Student: What is the starting design, and how does it sit?

Tutor: It is a nanobody against the ribosomal processing cysteine protease Prp from a Clostridiales bacterium. All structures and outcomes here are model predictions, not measurements.

Student: The target's sequence is MIRVFVQYGQDGLIREFAVKGHAGHGEAGRDIVCAAVSAVAQTAVIGLTDVVGICPKMVQKDGLLHCILPDGMSEREQAMAGTVLRTMFAGLKSIKCGYPNLLSIVEREVD

The binder, numbered sequentially rather than by an antibody scheme, starts as QVQLVESGGGLVQAGDSLRLACAASGITSDPRVMGWFRQAPGKEREYIARISWLSGITYYADSVKGRYTISRDNAKNTAYLQMNSLKPEDTANYYCAAYVLEYDDGVLYARMYWGQGTQVTVSS

The two are predicted to dock like this:
């Protein structure tokens, strides 16, 4: 099971996300889903750094991608980062619709 | 070991130009973003300019937009800041920063590196 975590900030912006785990071993379609999720999430990080030009905290290893937006973004950067991450999240939800047993998505609001 | 070496600071007159350079060495991969901050005495550090390394997309703070230009030389891992029409308000320590993705024991981390800073003083 791939687990997607999303944390929102007080402004409604996705402030943090993580993608954990693997879809499973040895089954056709599970490797494709892992690759699709990885591509969508990694492309979002590239969008943040190379298109928006911000510097998120990031760790990537086998079975984990974790990304936290930086403090002190301008209004323009917040809008652009928000678009990148909402696009990422829409893509992950679309993958989940096709493979509901391979992804779980958890969203967390500010308390 | 990653090092950022700044050069080009100094004392100039209002209206003058100055060019800062920041060379990154000891990195295992190209930076993803390089940029410049400044800090005047008693003020918070201000992110004034940055450049995305692959795309070349730039950002400028309103306080310097139109007067400062950031550029890069990818082959040398060096960022440049051309500062034109300098004002006494531009007096500050200028810090280079580089955002780099690095492997450490099979784990990819994002790391931010800072230069030591170079003083720019603009007299009226």

Tutor: CDR1 and CDR2 meet the helix carrying target Thr49 and Asp50, with salt bridges from binder Arg32 to target Asp50 and from binder Arg50 to target Glu77. CDR3 pairs backbones with the target strand at Met58 and Gln60.

Student: Does S52N, in CDR2, reduce affinity?

Tutor: Yes, predicted affinity falls sharply. Binder Ser52 hydrogen-bonds to target Thr49's backbone and packs against Asp50. With asparagine no reliable pose emerges; perhaps the amide fits poorly so near the helix.

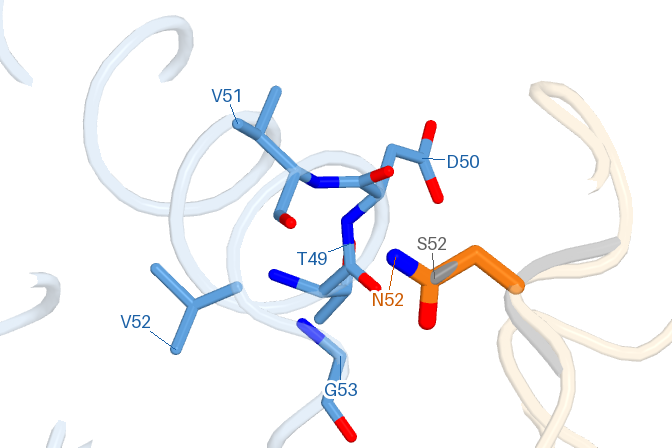
S52N overlaid on the earlier pose near target Thr49 and Asp50, with the old side chain gray, the new orange and the target blue. Throughout, dashed lines are the polar contacts of just the one model drawn; a bond that most other predictions lack is treated as absent in the text.

Student: Is D104E, in CDR3, an upgrade?

Tutor: It is a predicted sideways move. Neither acid touches the target consistently.

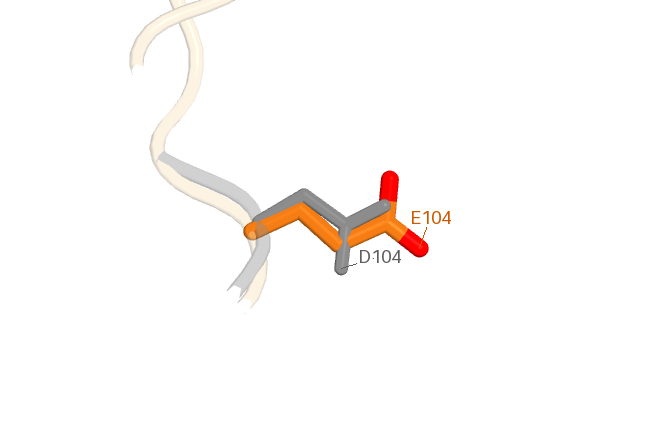
D104E, with no target residue close enough to draw.

Student: Do I57N, Y99F, Y109R and M112Q together make a weaker binder?

Tutor: Yes, a much weaker one in the model, with no dependable pose. The original side chains pack against target Val51, Thr49, Cys55, Pro56 and Val59, and binder Tyr99 hydrogen-bonds to Pro56's backbone. Losing that hydroxyl or the nonpolar packing could be responsible.

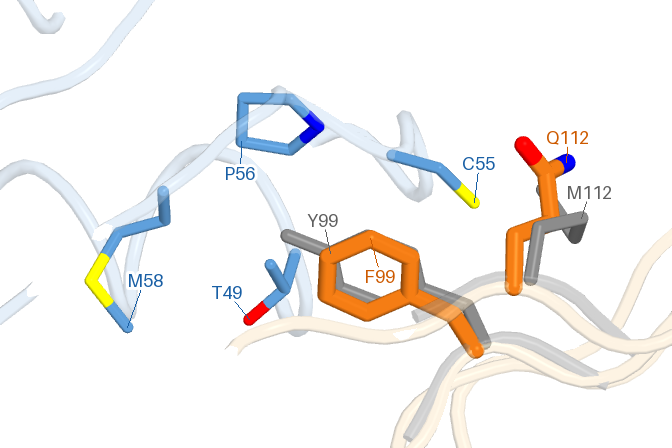
Y99F and M112Q overlaid on the earlier pose near target Thr49, Cys55, Pro56 and Met58.

Student: Would R50N, in CDR2, help or hurt?

Tutor: It is predicted to help, and becomes the working design. Asparagine keeps the hydrogen bond to target Gly53's backbone but loses the Glu77 salt bridge. Binder Tyr59 gains packing against target Arg76, while binder Ile57 leaves Val51. These trades don't clearly explain the gain.

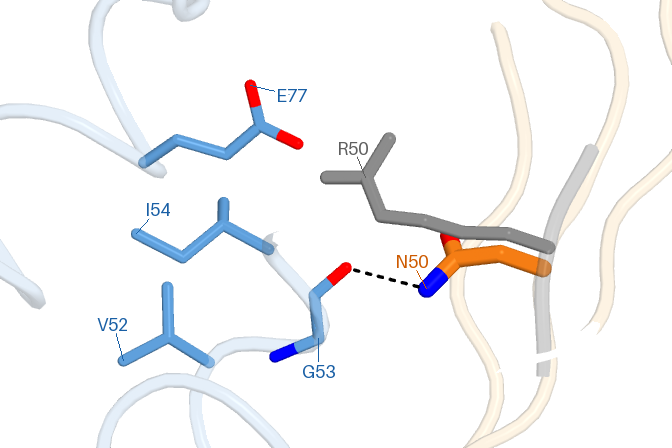
R50N beside target Gly53 and Glu77.

Student: Does Y59H, also in CDR2, reduce affinity?

Tutor: Yes, greatly, by prediction. Tyrosine hydrogen-bonds to target Val51's backbone and packs against Val52 and Arg76. Histidine bonds to Val52's backbone instead and loses Arg76, probably because it is shorter.

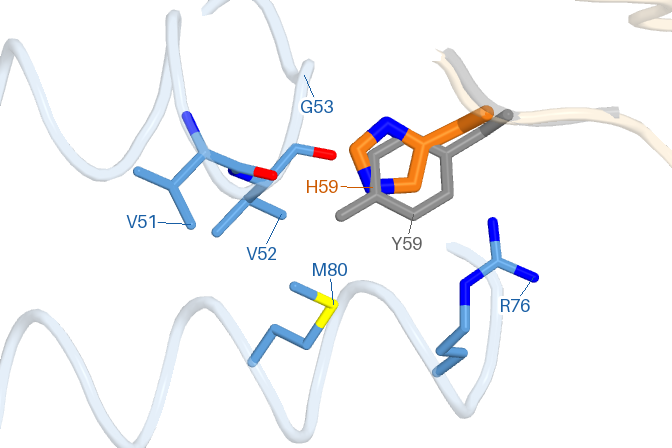
Y59H beside target Val51, Val52 and Arg76.

Student: Are S52N, S55D, Y59D and L101R an upgrade?

Tutor: No, a large predicted downgrade, without a convincing pose. The mutant replaces three binder residues that hydrogen-bond to the target helix, plus a leucine resting on target Met58. S52N has already hurt alone, but any could contribute.

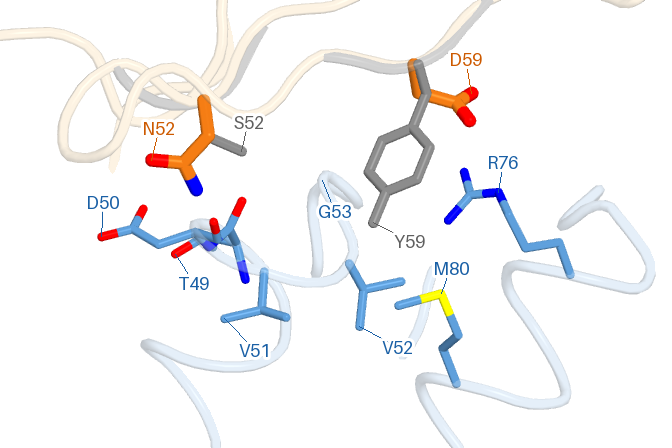
Y59D and S52N overlaid on the earlier pose near target Asp50, Val51 and Arg76.

Student: Does S52T make a weaker binder?

Tutor: No, a stronger one in the model, and it is carried forward. Serine bonds to the backbone of target Thr49 and Asp50; threonine bonds to Asp50's backbone and side chain. Binder Leu54 and Ser55 also gain backbone bonds to Asp50, though Ser55 loses its earlier one. A compact hydroxyl side chain seems to suit this spot.

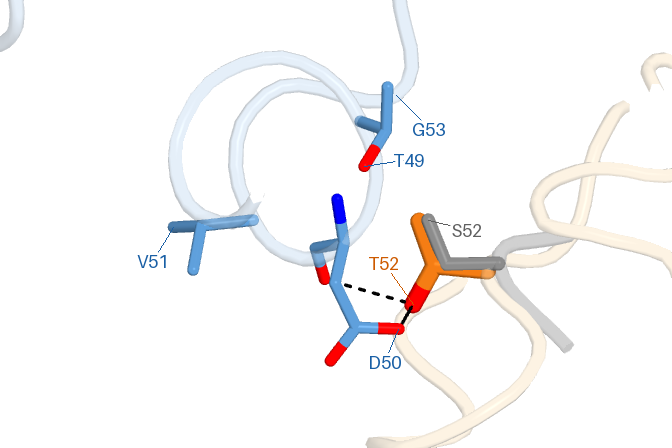
S52T beside target Thr49 and Asp50.

Student: Would L54R, in CDR2, help or hurt?

Tutor: It is expected to hurt badly. Leucine packs against target Asp50 and bonds to it through its backbone. Arginine offers a complementary charge, yet gives no trustworthy pose, which the contacts don't explain.

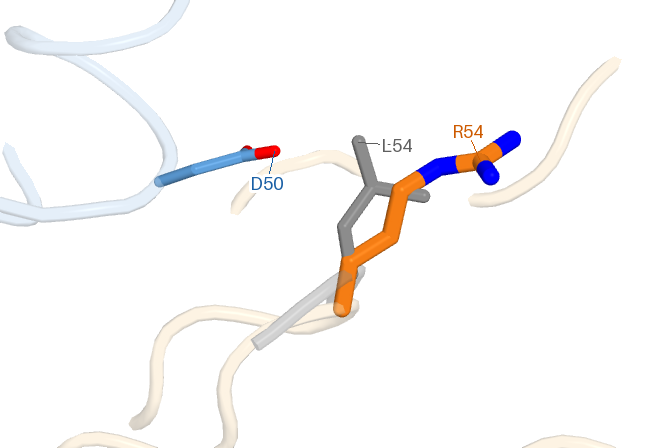
L54R beside target Asp50.

Student: Does R32T, in CDR1, reduce affinity?

Tutor: Yes, the computed drop is large. Both residues only graze target Thr49 and Asp50 here, but binder Val33 loses target Thr49 and binder Met112 loses target Cys55. Arginine may support its neighbours' packing.

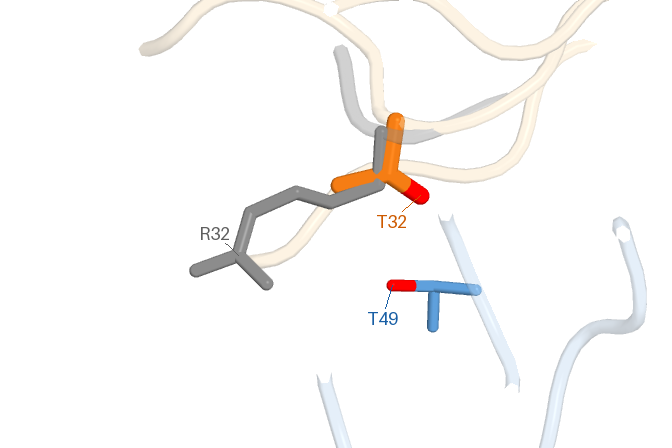
R32T beside target Thr49.

Student: Are N50K, S55D, I57V and Y109I an upgrade?

Tutor: They are a sideways move by prediction, and are not kept. Binder Lys50 and Arg32 form salt bridges with target Glu77 and Asp50, respectively. Meanwhile, binder positions 55, 57 and 109 lose their hold on target Asp50, Val51 and Val59, and binder Thr52 loses some grip. Gains and losses may cancel.

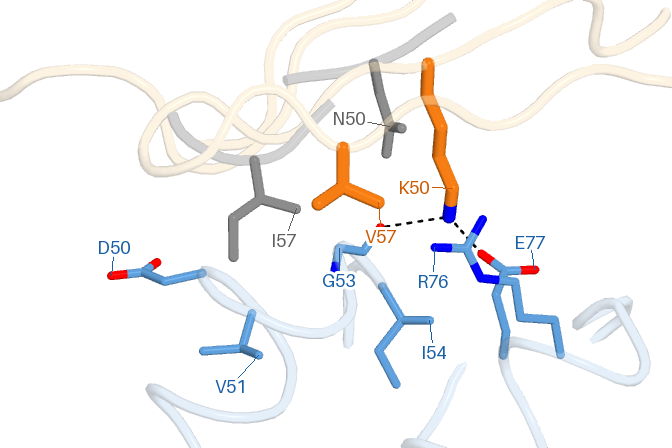
N50K and I57V near target Val51, Gly53, Arg76 and Glu77.

Student: Do V33E, I57A, Y99M and G106N make a weaker binder?

Tutor: Yes, predicted binding is far weaker, and the pose is uncertain. Binder Val33 and Tyr99 cover target Thr49 and Cys55, Ile57 covers Val51, and Gly106 only brushes Gln60. Burying a charge at binder position 33 is one plausible cost among several.

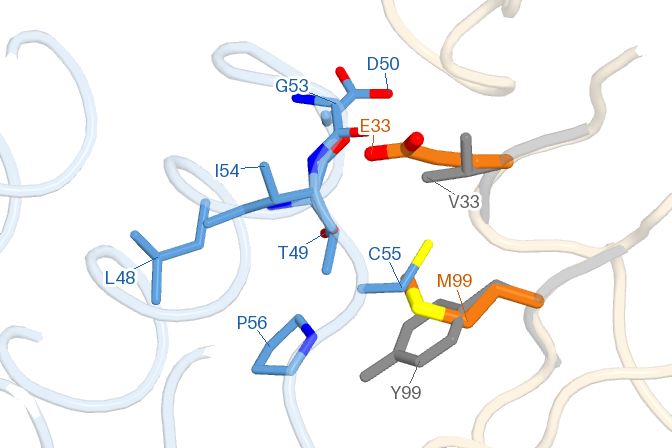
Y99M and V33E overlaid on the earlier pose near target Thr49, Cys55 and Pro56.

Student: Would S55D alone help or hurt?

Tutor: It hurts greatly in the model, leaving no reliable pose. Serine hydrogen-bonds to target Asp50, which another acid would likely repel. The earlier mutant that tolerated S55D may have compensated with its new salt bridges.

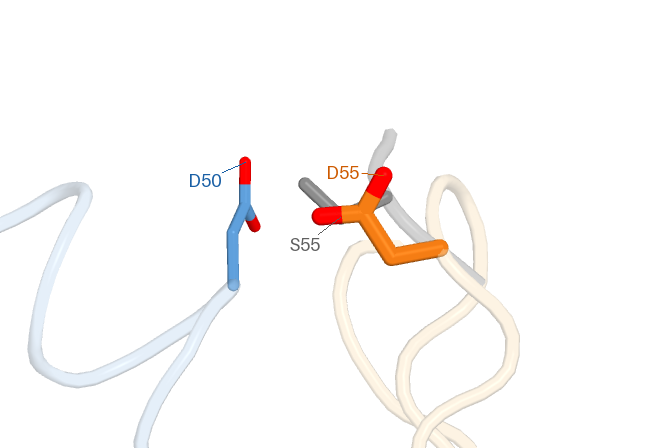
S55D beside target Asp50.

Student: Do N50R, L54R, S55L and A110S reduce affinity?

Tutor: No, they raise predicted affinity, and all join the working design. Binder Arg50 regains target Glu77 and bonds to the backbone of Val52 and Gly53. Binder Arg54 and Leu55 trade their predecessors' hydrogen bonds to target Asp50 for a salt bridge and packing. In CDR3, Ser110 keeps alanine's backbone pairing with target Met58 and adds bonds to the Pro56 and Met58 backbone. No single edit can take credit, and since L54R hurts alone, context evidently matters.

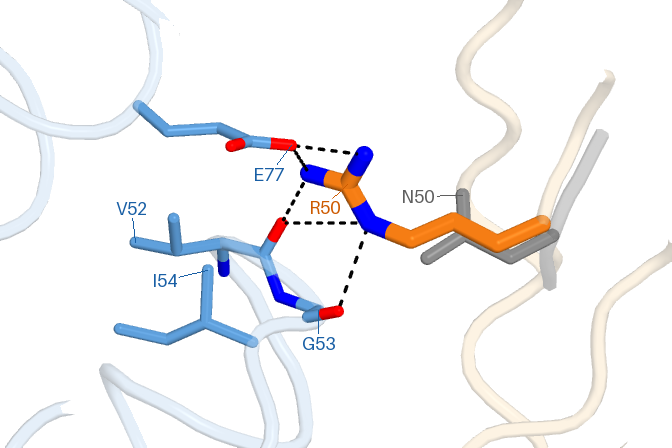
N50R beside target Val52, Gly53 and Glu77.

Student: Is R50L an upgrade?

Tutor: No, a steep computed downgrade, with no credible pose. Leucine can neither pair with target Glu77 nor donate a side-chain hydrogen bond to Gly53's backbone, as arginine, asparagine and lysine all do.

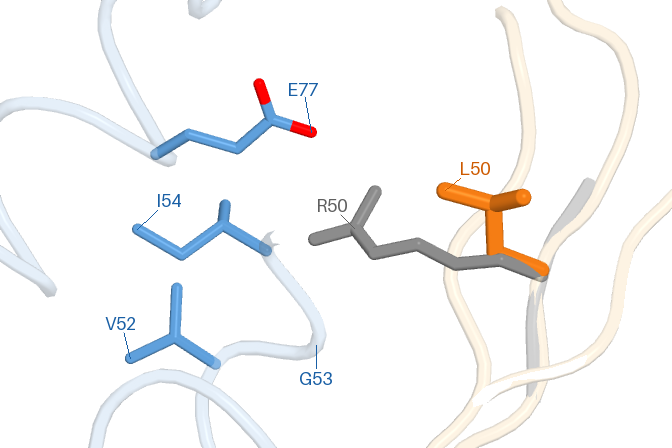
R50L overlaid on the earlier pose near target Gly53 and Glu77.

Student: Does R50N make this version a weaker binder?

Tutor: No, predicted binding is about unchanged, so arginine stays. Asparagine loses target Glu77 but keeps the Gly53 bond, while binder Tyr59 shifts from target Met80 to Arg76. That backbone bond appears to matter more than the salt bridge.

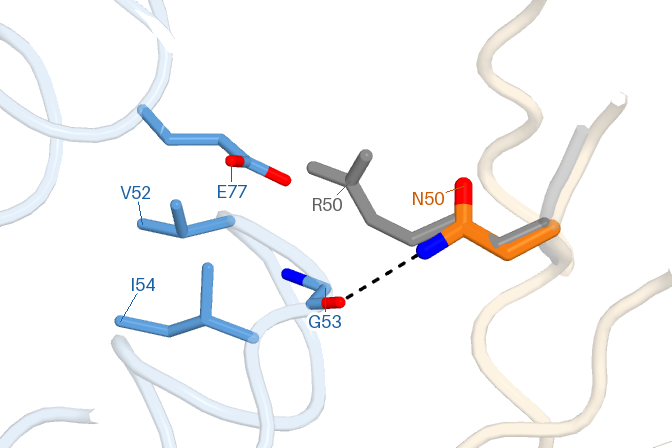
R50N beside target Val52, Gly53 and Glu77.

Student: Would R50Y, L101V, Y109L and S110T help or hurt?

Tutor: They are predicted to hurt severely, and no clear pose remains. They alter both the contact with target Gly53 and the CDR3 side chains along target Pro56 to Val59, so the cause can't be separated.

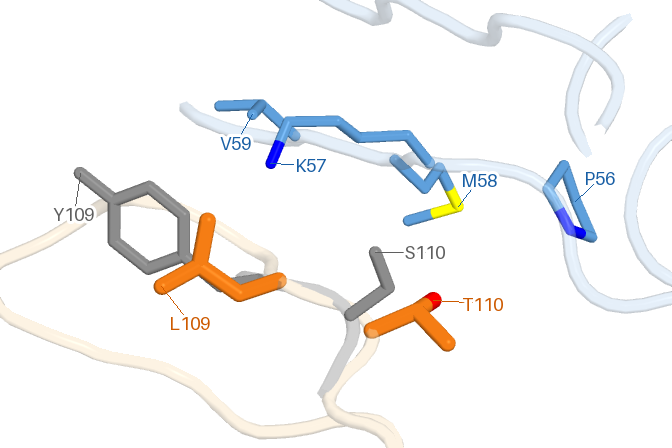
S110T and Y109L overlaid on the earlier pose near target Pro56 to Val59.

Student: Do R32H, V33T, R50L and S110L reduce affinity?

Tutor: Yes, heavily in the model, again without a dependable pose. They remove the arginines paired with target Asp50 and Glu77, put a polar group by target Cys55, and drop the hydroxyl facing the target strand. R50L alone could account for it.

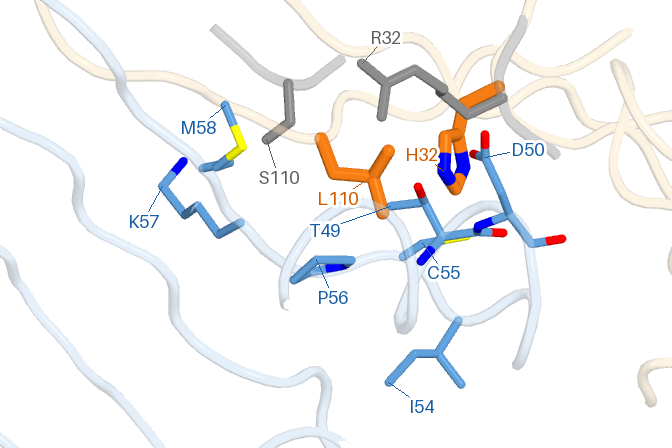
S110L and R32H overlaid on the earlier pose near target Thr49, Asp50, Pro56 and Met58.

Student: Is V107T, in CDR3, an upgrade?

Tutor: It is a predicted sideways move, so valine stays. These similarly shaped side chains both rest against target Lys61.

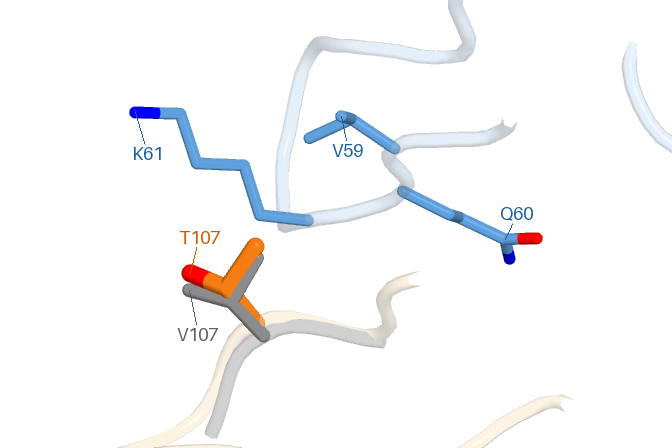
V107T beside target Lys61.

Student: Which design is best overall?

Tutor: The one carrying S52T, L54R, S55L and A110S, predicted to bind far better than the start: QVQLVESGGGLVQAGDSLRLACAASGITSDPRVMGWFRQAPGKEREYIARITWRLGITYYADSVKGRYTISRDNAKNTAYLQMNSLKPEDTANYYCAAYVLEYDDGVLYSRMYWGQGTQVTVSS

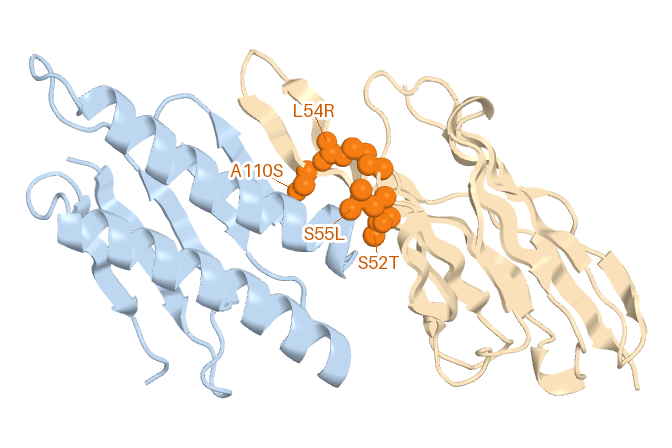
The final complex, target pale blue and binder pale orange, with side chains that differ from the start as orange spheres.

Student: What does this target want from a binder?

Tutor: Along the helix, the predictions favor a hydrogen-bond donor at binder position 50 for target Gly53, a small hydroxyl at 52, preferably threonine, and binder Arg32 and Tyr59. Binder Arg54 and Leu55 suit target Asp50, but are supported only in combination with Arg50 and Ser110.

They also favor keeping binder Val33, Tyr99 and Met112 around target Cys55, and CDR3 paired with the strand, though those side chains are edited only in groups. Binder positions 104 and 107 accept conservative swaps. The predictions argue against leucine at binder position 50, asparagine at 52, histidine at 59, threonine at 32, and an uncompensated acid at 55 beside target Asp50.